# Reading the interface of a minibinder against a DUF427 domain-containing protein

A helical proline, with leucine, isoleucine and phenylalanines nearby, marks this site on a DUF427 domain-containing protein. Acidic residues lie on the neighbouring strands. The starting binder has 63 residues and meets the site with its second helix.

Target: MKAVWNNVTIAESNNTVEVEGNHYFPLSAIKPAFFSDSAHTTTCGWKGLANYFNIEVDGKTNPNAAWIYKTPSDAASQIKNHVAFWKGVVVSQ

Starting binder: RRARISPEELADLLREIAADMRRMVEQLRRAGAGPNSAAARRVRRRARFYGFLLVELLQQQQQ

In silico complex, binder last:
């Protein structure tokens, strides 16, 4: 699986987990220089608290375009510290 | 298992992070960007992300 934004691959892994149509990349699979911390959070009723990252490529920023469950519920333990994408990030084989 | 970073991969990552941080700080210096500038805040957000990443990868090695 690859995640691409602004024509740049920002994550790549053969070990993604699919949950509810989203592909979750292991934290070791992201390309760290394209990411930055965000204070934004949301809460999923069954997965728990999601923290967000910004994606920054070639001087352009996609705010809160990645999320992570650092402390997921037991039911979502398989995606702990895995990163998923939205907001125009293209995920493909 | 192979989702965990090796010591050699961790050392390479640390070198990459250091180089990126040096590059970003030099860019702030060249632009004359103050500590409360948007550019400086972006650098701090990247630094916080790097801190999170390193802590998690190191904890994976200690199981």
């Amino acid at each position: 699986m690859k995640a691409v934004w602004n024509n740049v691959t920002i994550a790549e892994s053969n070990n993604t987990v699919e949950v509810e149509g989203n592909h979750y990349f292991p934290l070791s699979a992201i390309k760290p220089a394209f990411f930055s911390d965000s204070a934004h959070t949301t809460t999923c009723g069954w997965k728990g608290l999601a923290n967000y990252f910004n994606i920054e490529v070639d001087g352009k920023t996609n705010p809160n375009a990645a999320w992570i469950y650092k402390t997921p519920s037991d039911a979502a333990s398989q995606i702990k510290n895995h990163v998923a994408f939205w907001k125009g990030v293209v995920v493909s084989q | 298992r192979r989702a965990r970073i090796s010591p050699e991969e961790l050392a390479d990552l640390l070198r990459e992070i250091a180089a990126d941080m040096r590059r970003m700080v030099e860019q702030l210096r060249r632009a004359g960007a103050g500590p409360n500038s948007a550019a400086a805040r972006r650098v701090r957000r990247r630094a916080r992300f790097y801190g999170f990443l390193l802590v998690e990868l190191l904890q994976q090695q200690q199981q």

All structures and outcomes here are computed, not measured. Every mutation is in the binder, and each mutant is built on and compared with the current lead, the best design so far.

## Mutant 1

Might Arg1→Asn, Arg2→Pro and Leu53→Tyr be expected to weaken binding?

Prediction: No; binding should improve, and this becomes the current lead. In helix 2, Tyr53 keeps leucine's contacts with target Leu27 and Pro32 and also reaches Ile30, while binder Tyr50 gains target Ala33. Positions 1 and 2 make no lasting contact, so the larger ring is the likeliest cause, though it is not tested alone.

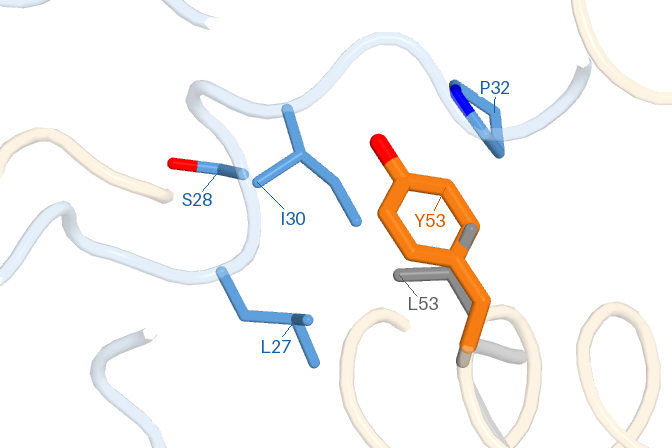
Leu53→Tyr, with the old side chain gray, the new one orange, and target Leu27, Ser28, Ile30 and Pro32 blue. Each close-up shows one of several predicted models, with close polar atoms joined by dashes; the text counts only contacts that most of the models share.

## Mutant 2

Would Arg46→Leu with Phe49→Leu hurt the binder's grip?

Prediction: Yes, severely, and no reliable bound structure emerges. In the current lead, Arg46 hydrogen-bonds to the backbone of target Ala33 and Phe35 and pairs with target Glu56. Binder Phe49 covers target Ile30, Pro32, Phe35, Ser36 and Phe53. Leucine offers neither polar groups nor a broad ring, so either loss could matter.

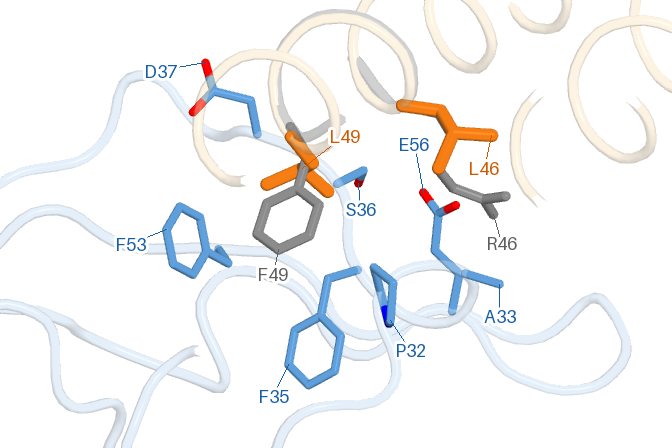
Arg46→Leu and Phe49→Leu, overlaid on the earlier pose, near target Pro32, Phe35 and Glu56.

## Mutant 3

Do Leu13→Phe and Arg46→Asn make the binder stick better?

Prediction: No, binding should be far worse, with no dependable placement on the target. Asparagine is probably too short to reproduce arginine's bonds. However, Leu13 in helix 1 only grazes target Pro32, and a bulkier residue there might also interfere.

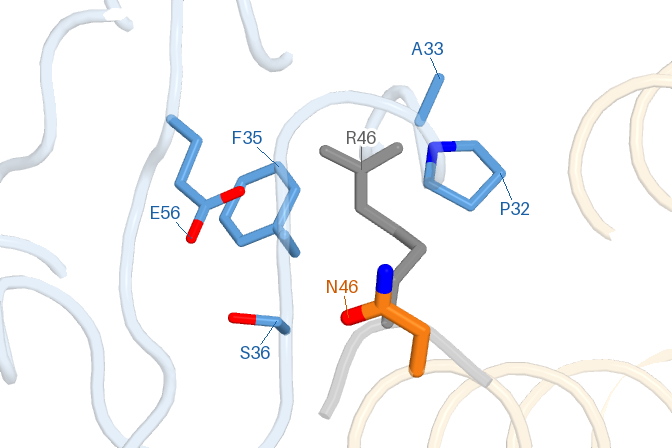
Arg46→Asn beside target Ala33, Phe35 and Glu56.

## Mutant 4

Would Arg46→Lys bind better or worse than the current lead?

Prediction: Better, and the mutation is kept. Lysine hydrogen-bonds to the backbone of target Pro32 as well as Ala33 and Phe35, and rests against Ala33. Binder Arg42 takes over the salt bridge to target Glu56, while binder Tyr50 loses its Ala33 contact. Lysine's compact ammonium group seems well suited to this cluster of carbonyl oxygens.

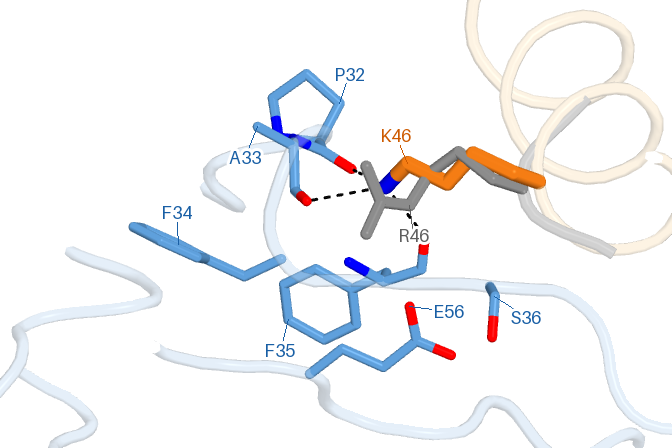
Arg46→Lys beside target Pro32, Ala33, Phe35 and Glu56.

## Mutant 5

Might Asn36→Gly, Lys46→Arg and Tyr53→Leu give poorer binding?

Prediction: Yes, much poorer binding is expected. Arg46 regains target Glu56 but loses the bond to Pro32, and Leu53 falls short of target Ile30. Contacts gained elsewhere do not compensate. Loop position 36 stays off the target, so the two reversions are the likelier causes.

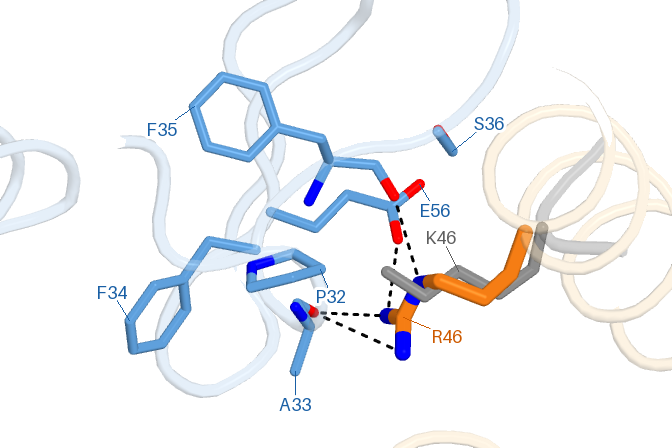
Lys46→Arg near target Pro32, Ala33, Phe35 and Glu56.

## Mutant 6

Would Met24→Arg with Val55→Arg loosen the binder's hold?

Prediction: No, it should tighten, and both are carried forward. Met24 in helix 1 has no stable contact, whereas Arg24 forms a salt bridge with target Glu56, replacing the one from binder Arg42. Position 55 stays off the target, and binder Leu57 loses target Ser28. This exchange of contacts does not clearly explain the gain.

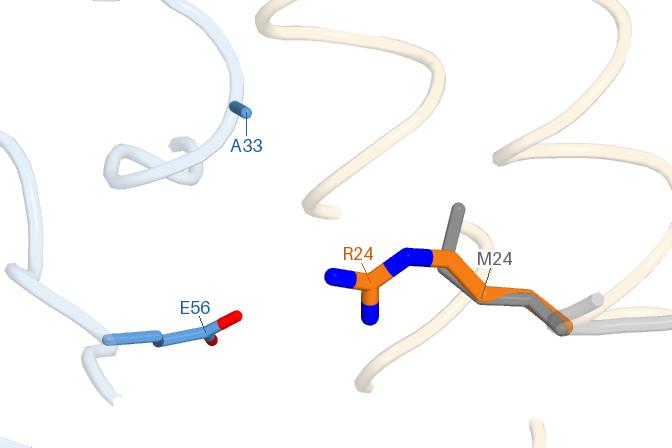
Met24→Arg with target Ala33 and Glu56.

## Mutant 7

In your view, do Asn1→Arg, Ala47→Phe, Tyr53→Phe and Glu56→Gln improve binding?

Prediction: No, binding should worsen. Binder Phe53 still touches target Leu27, Ile30 and Pro32, and binder Gln56 still meets target Leu27 and hydrogen-bonds to Asn81. Positions 1 and 47 remain outside the interface, so the contacts leave the decline unexplained.

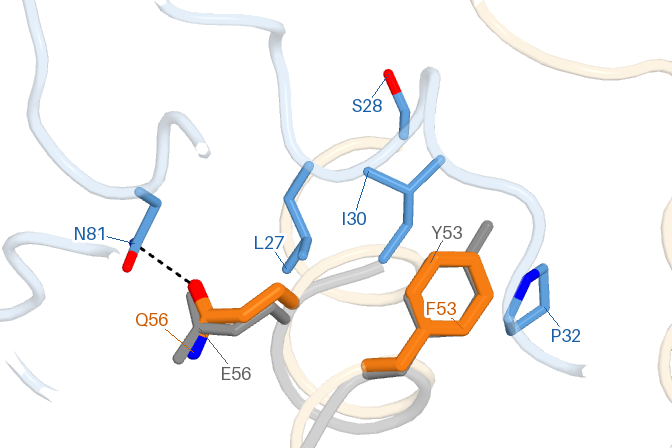
Tyr53→Phe and Glu56→Gln near target Leu27, Ile30, Pro32 and Asn81.

## Mutant 8

Would Ala3→Asp, Ile5→Lys, Ile17→Ala and Gln61→Leu bind better or worse?

Prediction: Better, and all four enter the current lead. The binder's N-terminal loop now engages. Asp3 hydrogen-bonds to target Ser13 and Asn15, touches Pro26, and bonds through its own backbone to Ser28. Binder Lys5 bonds to the backbone of that serine, and binder Pro2 meets target Asn15.

Further along, binder Leu13 settles against target Pro32, and Tyr53 hydrogen-bonds to the backbone of target Ile30. Positions 17 and 61 make no lasting contact, which suggests that the newly polar loop supplies the gain.

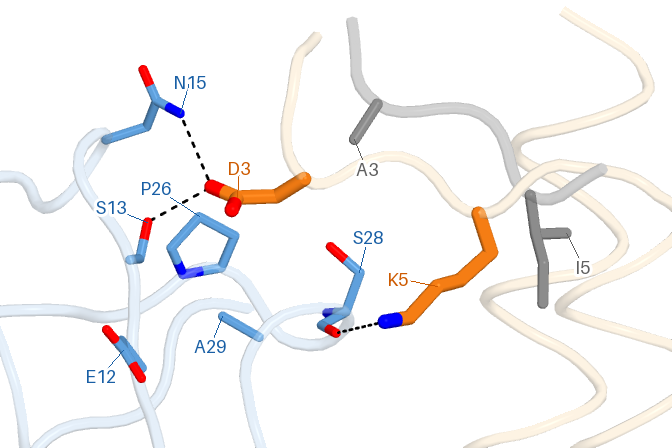
Ala3→Asp and Ile5→Lys, with the old binder overlaid on the new pose, near target Ser13, Asn15, Pro26 and Ser28.

## Mutant 9

Might Arg45→Ala with Gln62→Leu bind more poorly?

Prediction: No; binding should be similar, and the current lead stays. Ala45 loses arginine's packing against target Asp37 but keeps the backbone-to-backbone hydrogen bond, which needs no long side chain. Position 62 lies outside the interface.

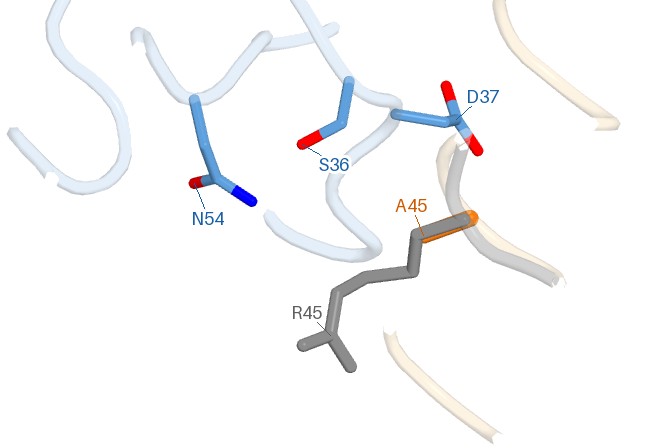
Arg45→Ala beside target Ser36, Asp37 and Asn54.

## Mutant 10

Would Arg45→Ala with Leu58→Glu hurt the grip?

Prediction: Yes, it should weaken greatly. Ala45 behaves as in Mutant 9, which points to Glu58, although position 58 has no steady target contact. Binder Pro2 and Asp3 lose their contacts with target Asn15, and Asp3 also loses Ser13. A charge in place of leucine may disturb the binder's own packing and so shift the loop.

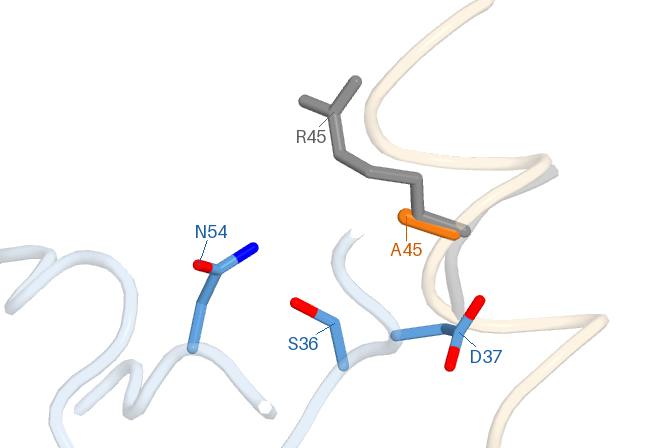
Arg45→Ala with target Ser36, Asp37 and Asn54.

## Mutant 11

Do Arg45→Pro, Phe49→Tyr, Tyr53→Leu and Leu57→Met help the binder stick?

Prediction: No, binding should be far worse, and no trustworthy complex is modelled. Proline may distort helix 2, Tyr49 brings a hydroxyl into a largely nonpolar patch, and Leu53 cannot make tyrosine's bond to target Ile30. Met57 replaces a leucine resting on target Leu27 and Ser28. These effects cannot be separated.

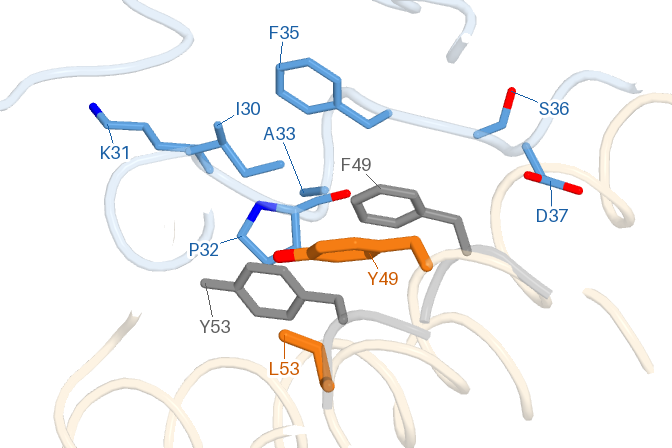
Phe49→Tyr and Tyr53→Leu, overlaid on the earlier pose, near target Ile30, Pro32 and Phe35.

## Mutant 12

Would Asp12→Thr with Arg45→Ala bind better or worse?

Prediction: Neither; about the same, so they are not kept. Position 12 in helix 1 does not engage the target, and Ala45 preserves the backbone bond to target Asp37. The arginine side chain again looks dispensable.

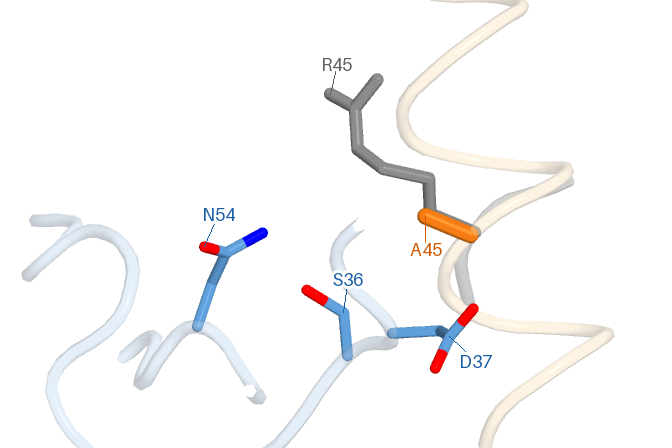
Arg45→Ala near target Ser36, Asp37 and Asn54.

## Mutant 13

Might Asp12→Thr, Asn36→Gly and Arg45→Ala be expected to weaken binding?

Prediction: No; binding should hold steady, leaving the current lead in place. The backbone bond to target Asp37 persists, and positions 12 and 36 stay off the target. Tolerance of Gly36 supports attributing the decline in Mutant 5 to its other mutations.

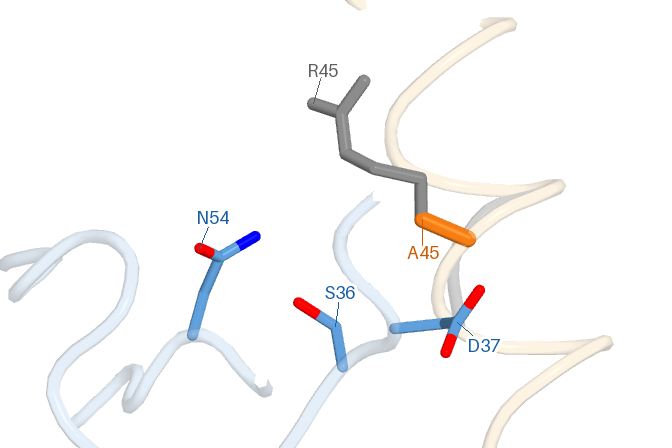
Arg45→Ala alongside target Ser36, Asp37 and Asn54.

## Mutant 14

Would Leu13→Pro loosen the binder's hold?

Prediction: Yes, weaker binding is expected. Position 13 loses target Pro32. Binder Lys5 and Tyr53 also lose their hydrogen bonds to the target backbone, and Leu57 leaves target Leu27. Proline lacks the amide hydrogen a helix relies on, so distortion of helix 1 could explain these scattered losses.

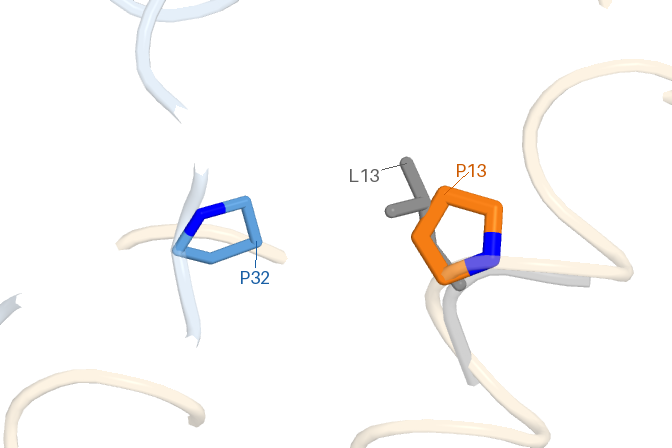
Leu13→Pro beside target Pro32.

## Mutant 15

Do Asn1→Asp, Phe49→Asn, Phe52→Tyr and Tyr53→Phe make the binder stick better?

Prediction: No, binding should fall sharply, with no convincing bound arrangement. Position 1 has no steady contact to lose, but three interface rings change together. Asn49 gives up broad aromatic packing, Tyr52 adds a hydroxyl where phenylalanine meets target Leu27, Phe53, Ile68 and Lys70, and binder Phe53 lacks the hydroxyl for bonding to target Ile30. Any of these could contribute.

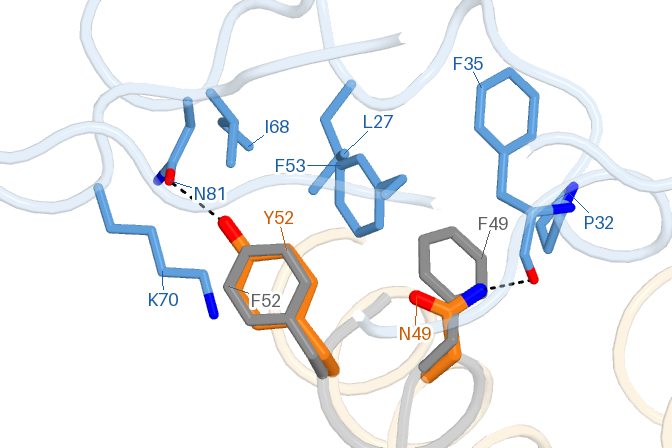
Phe49→Asn and Phe52→Tyr near target Leu27, Phe35, Phe53 and Ile68.

## Mutant 16

Would Pro7→Ala, Arg45→Gly and Phe52→Trp bind better or worse?

Prediction: Worse than the current lead. Trp52 keeps phenylalanine's partners, and position 7 has none. Gly45 loses the backbone bond to target Asp37, binder Arg48 stops packing against that aspartate, and Phe49 loses target Ile30, although Tyr53 gains a bond to target Leu27. Flexible glycine may loosen the helix, or bulky tryptophan may shift it.

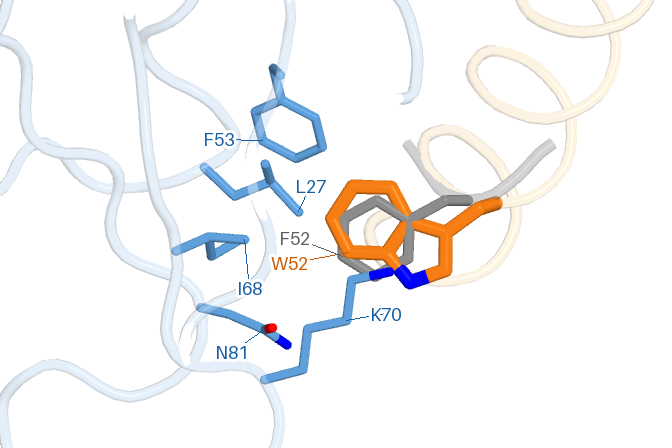
Phe52→Trp among target Leu27, Phe53, Ile68 and Lys70.

## Mutant 17

Might Pro2→Arg, Asp3→Ala, Lys46→Arg and Tyr53→Leu give poorer binding?

Prediction: Yes, far poorer binding is expected. The binder's loop loses target Ser13 and Asn15, and Leu53 loses both packing and hydrogen bonding with target Ile30. Here Arg46 keeps all of lysine's backbone partners and adds a salt bridge to target Glu56, so the contacts implicate the loop and position 53 more strongly.

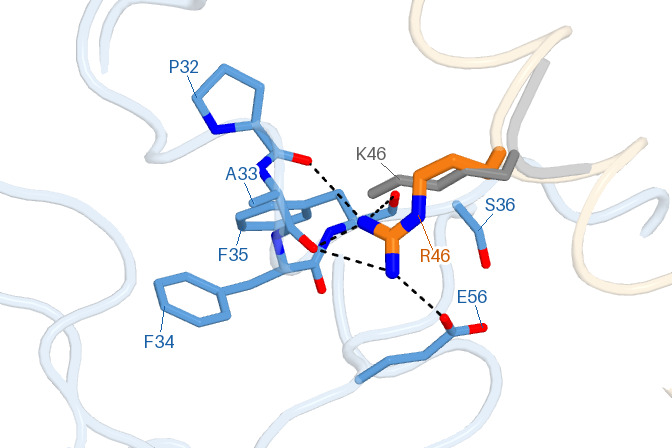
Lys46→Arg with target Pro32, Ala33, Phe35 and Glu56.

## Mutant 18

Would Arg45→Lys with Phe52→Tyr hurt the grip?

Prediction: Yes, badly, and the binder cannot be placed with confidence. Since position 45 tolerates alanine, Tyr52 is the stronger suspect. Its hydroxyl may be costly to bury near target Leu27, Phe53 and Ile68, though this mutation is not tested alone.

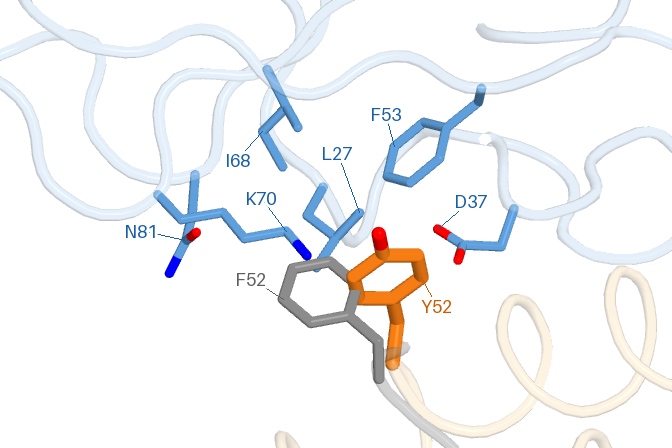
Phe52→Tyr, overlaid on the earlier pose, near target Leu27, Phe53, Ile68 and Lys70.

## Mutant 19

Does Phe49→Arg improve binding?

Prediction: No, binding should be far worse, and no reliable complex forms in the model. This lone mutation removes the ring spanning target Ile30, Pro32, Phe35, Ser36, Asp37 and Phe53. A flexible, charged side chain is presumably a poor match for that largely nonpolar surface.

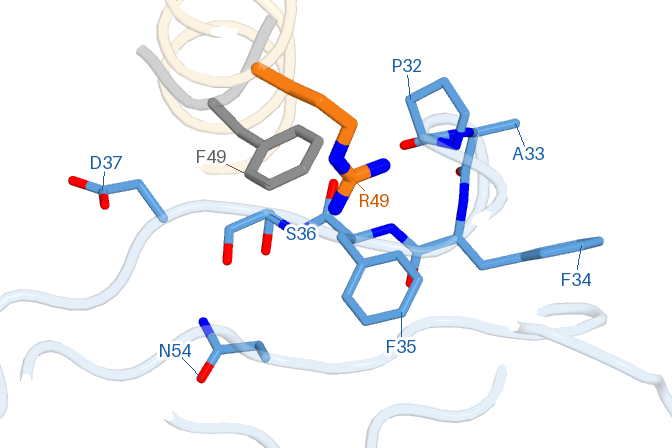
Phe49→Arg, overlaid on the earlier pose, near target Pro32, Phe35 and Asp37.

## What the target wants from a binder

The best design overall is Mutant 8, which has a confidently modelled interface and is predicted to bind far better than the start. It carries Arg1→Asn, Arg2→Pro, Ala3→Asp, Ile5→Lys, Ile17→Ala, Met24→Arg, Arg46→Lys, Leu53→Tyr, Val55→Arg and Gln61→Leu.

Final binder: NPDRKSPEELADLLREAAADMRRRVEQLRRAGAGPNSAAARRVRRKARFYGFYLRELLQQLQQ

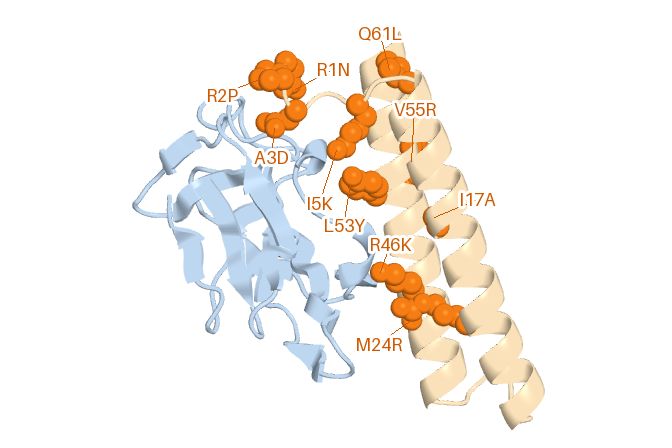
The final complex, with the target pale blue, the binder pale orange, and side chains that differ from the start as orange spheres.

The predictions favor an aromatic face on binder helix 2: Phe49 against target Pro32 and Phe35, Phe52 against target Leu27 and Ile68, and Tyr53 both touching and hydrogen-bonding to target Ile30. Binder Leu13, Tyr50 and Leu57 extend this packing.

Around that core, they favor lysine at binder position 46 for the target's backbone carbonyls, and a polar loop with Asp3 and Lys5 reaching target Ser13, Asn15 and Ser28. Binder Arg48 pairs with target Asp37, and binder Glu56 bonds to target Asn81. Position 45 appears to work through its backbone, so alanine serves about as well as arginine.

The predictions argue against arginine at binder position 49 and proline at 13. Less certainly, because the mutations come in combinations, they disfavor other replacements for Phe49, tyrosine at 52, leucine at 53, leucine or asparagine at 46, glycine or proline at 45, and glutamate at 58, even though that last position lies outside the interface.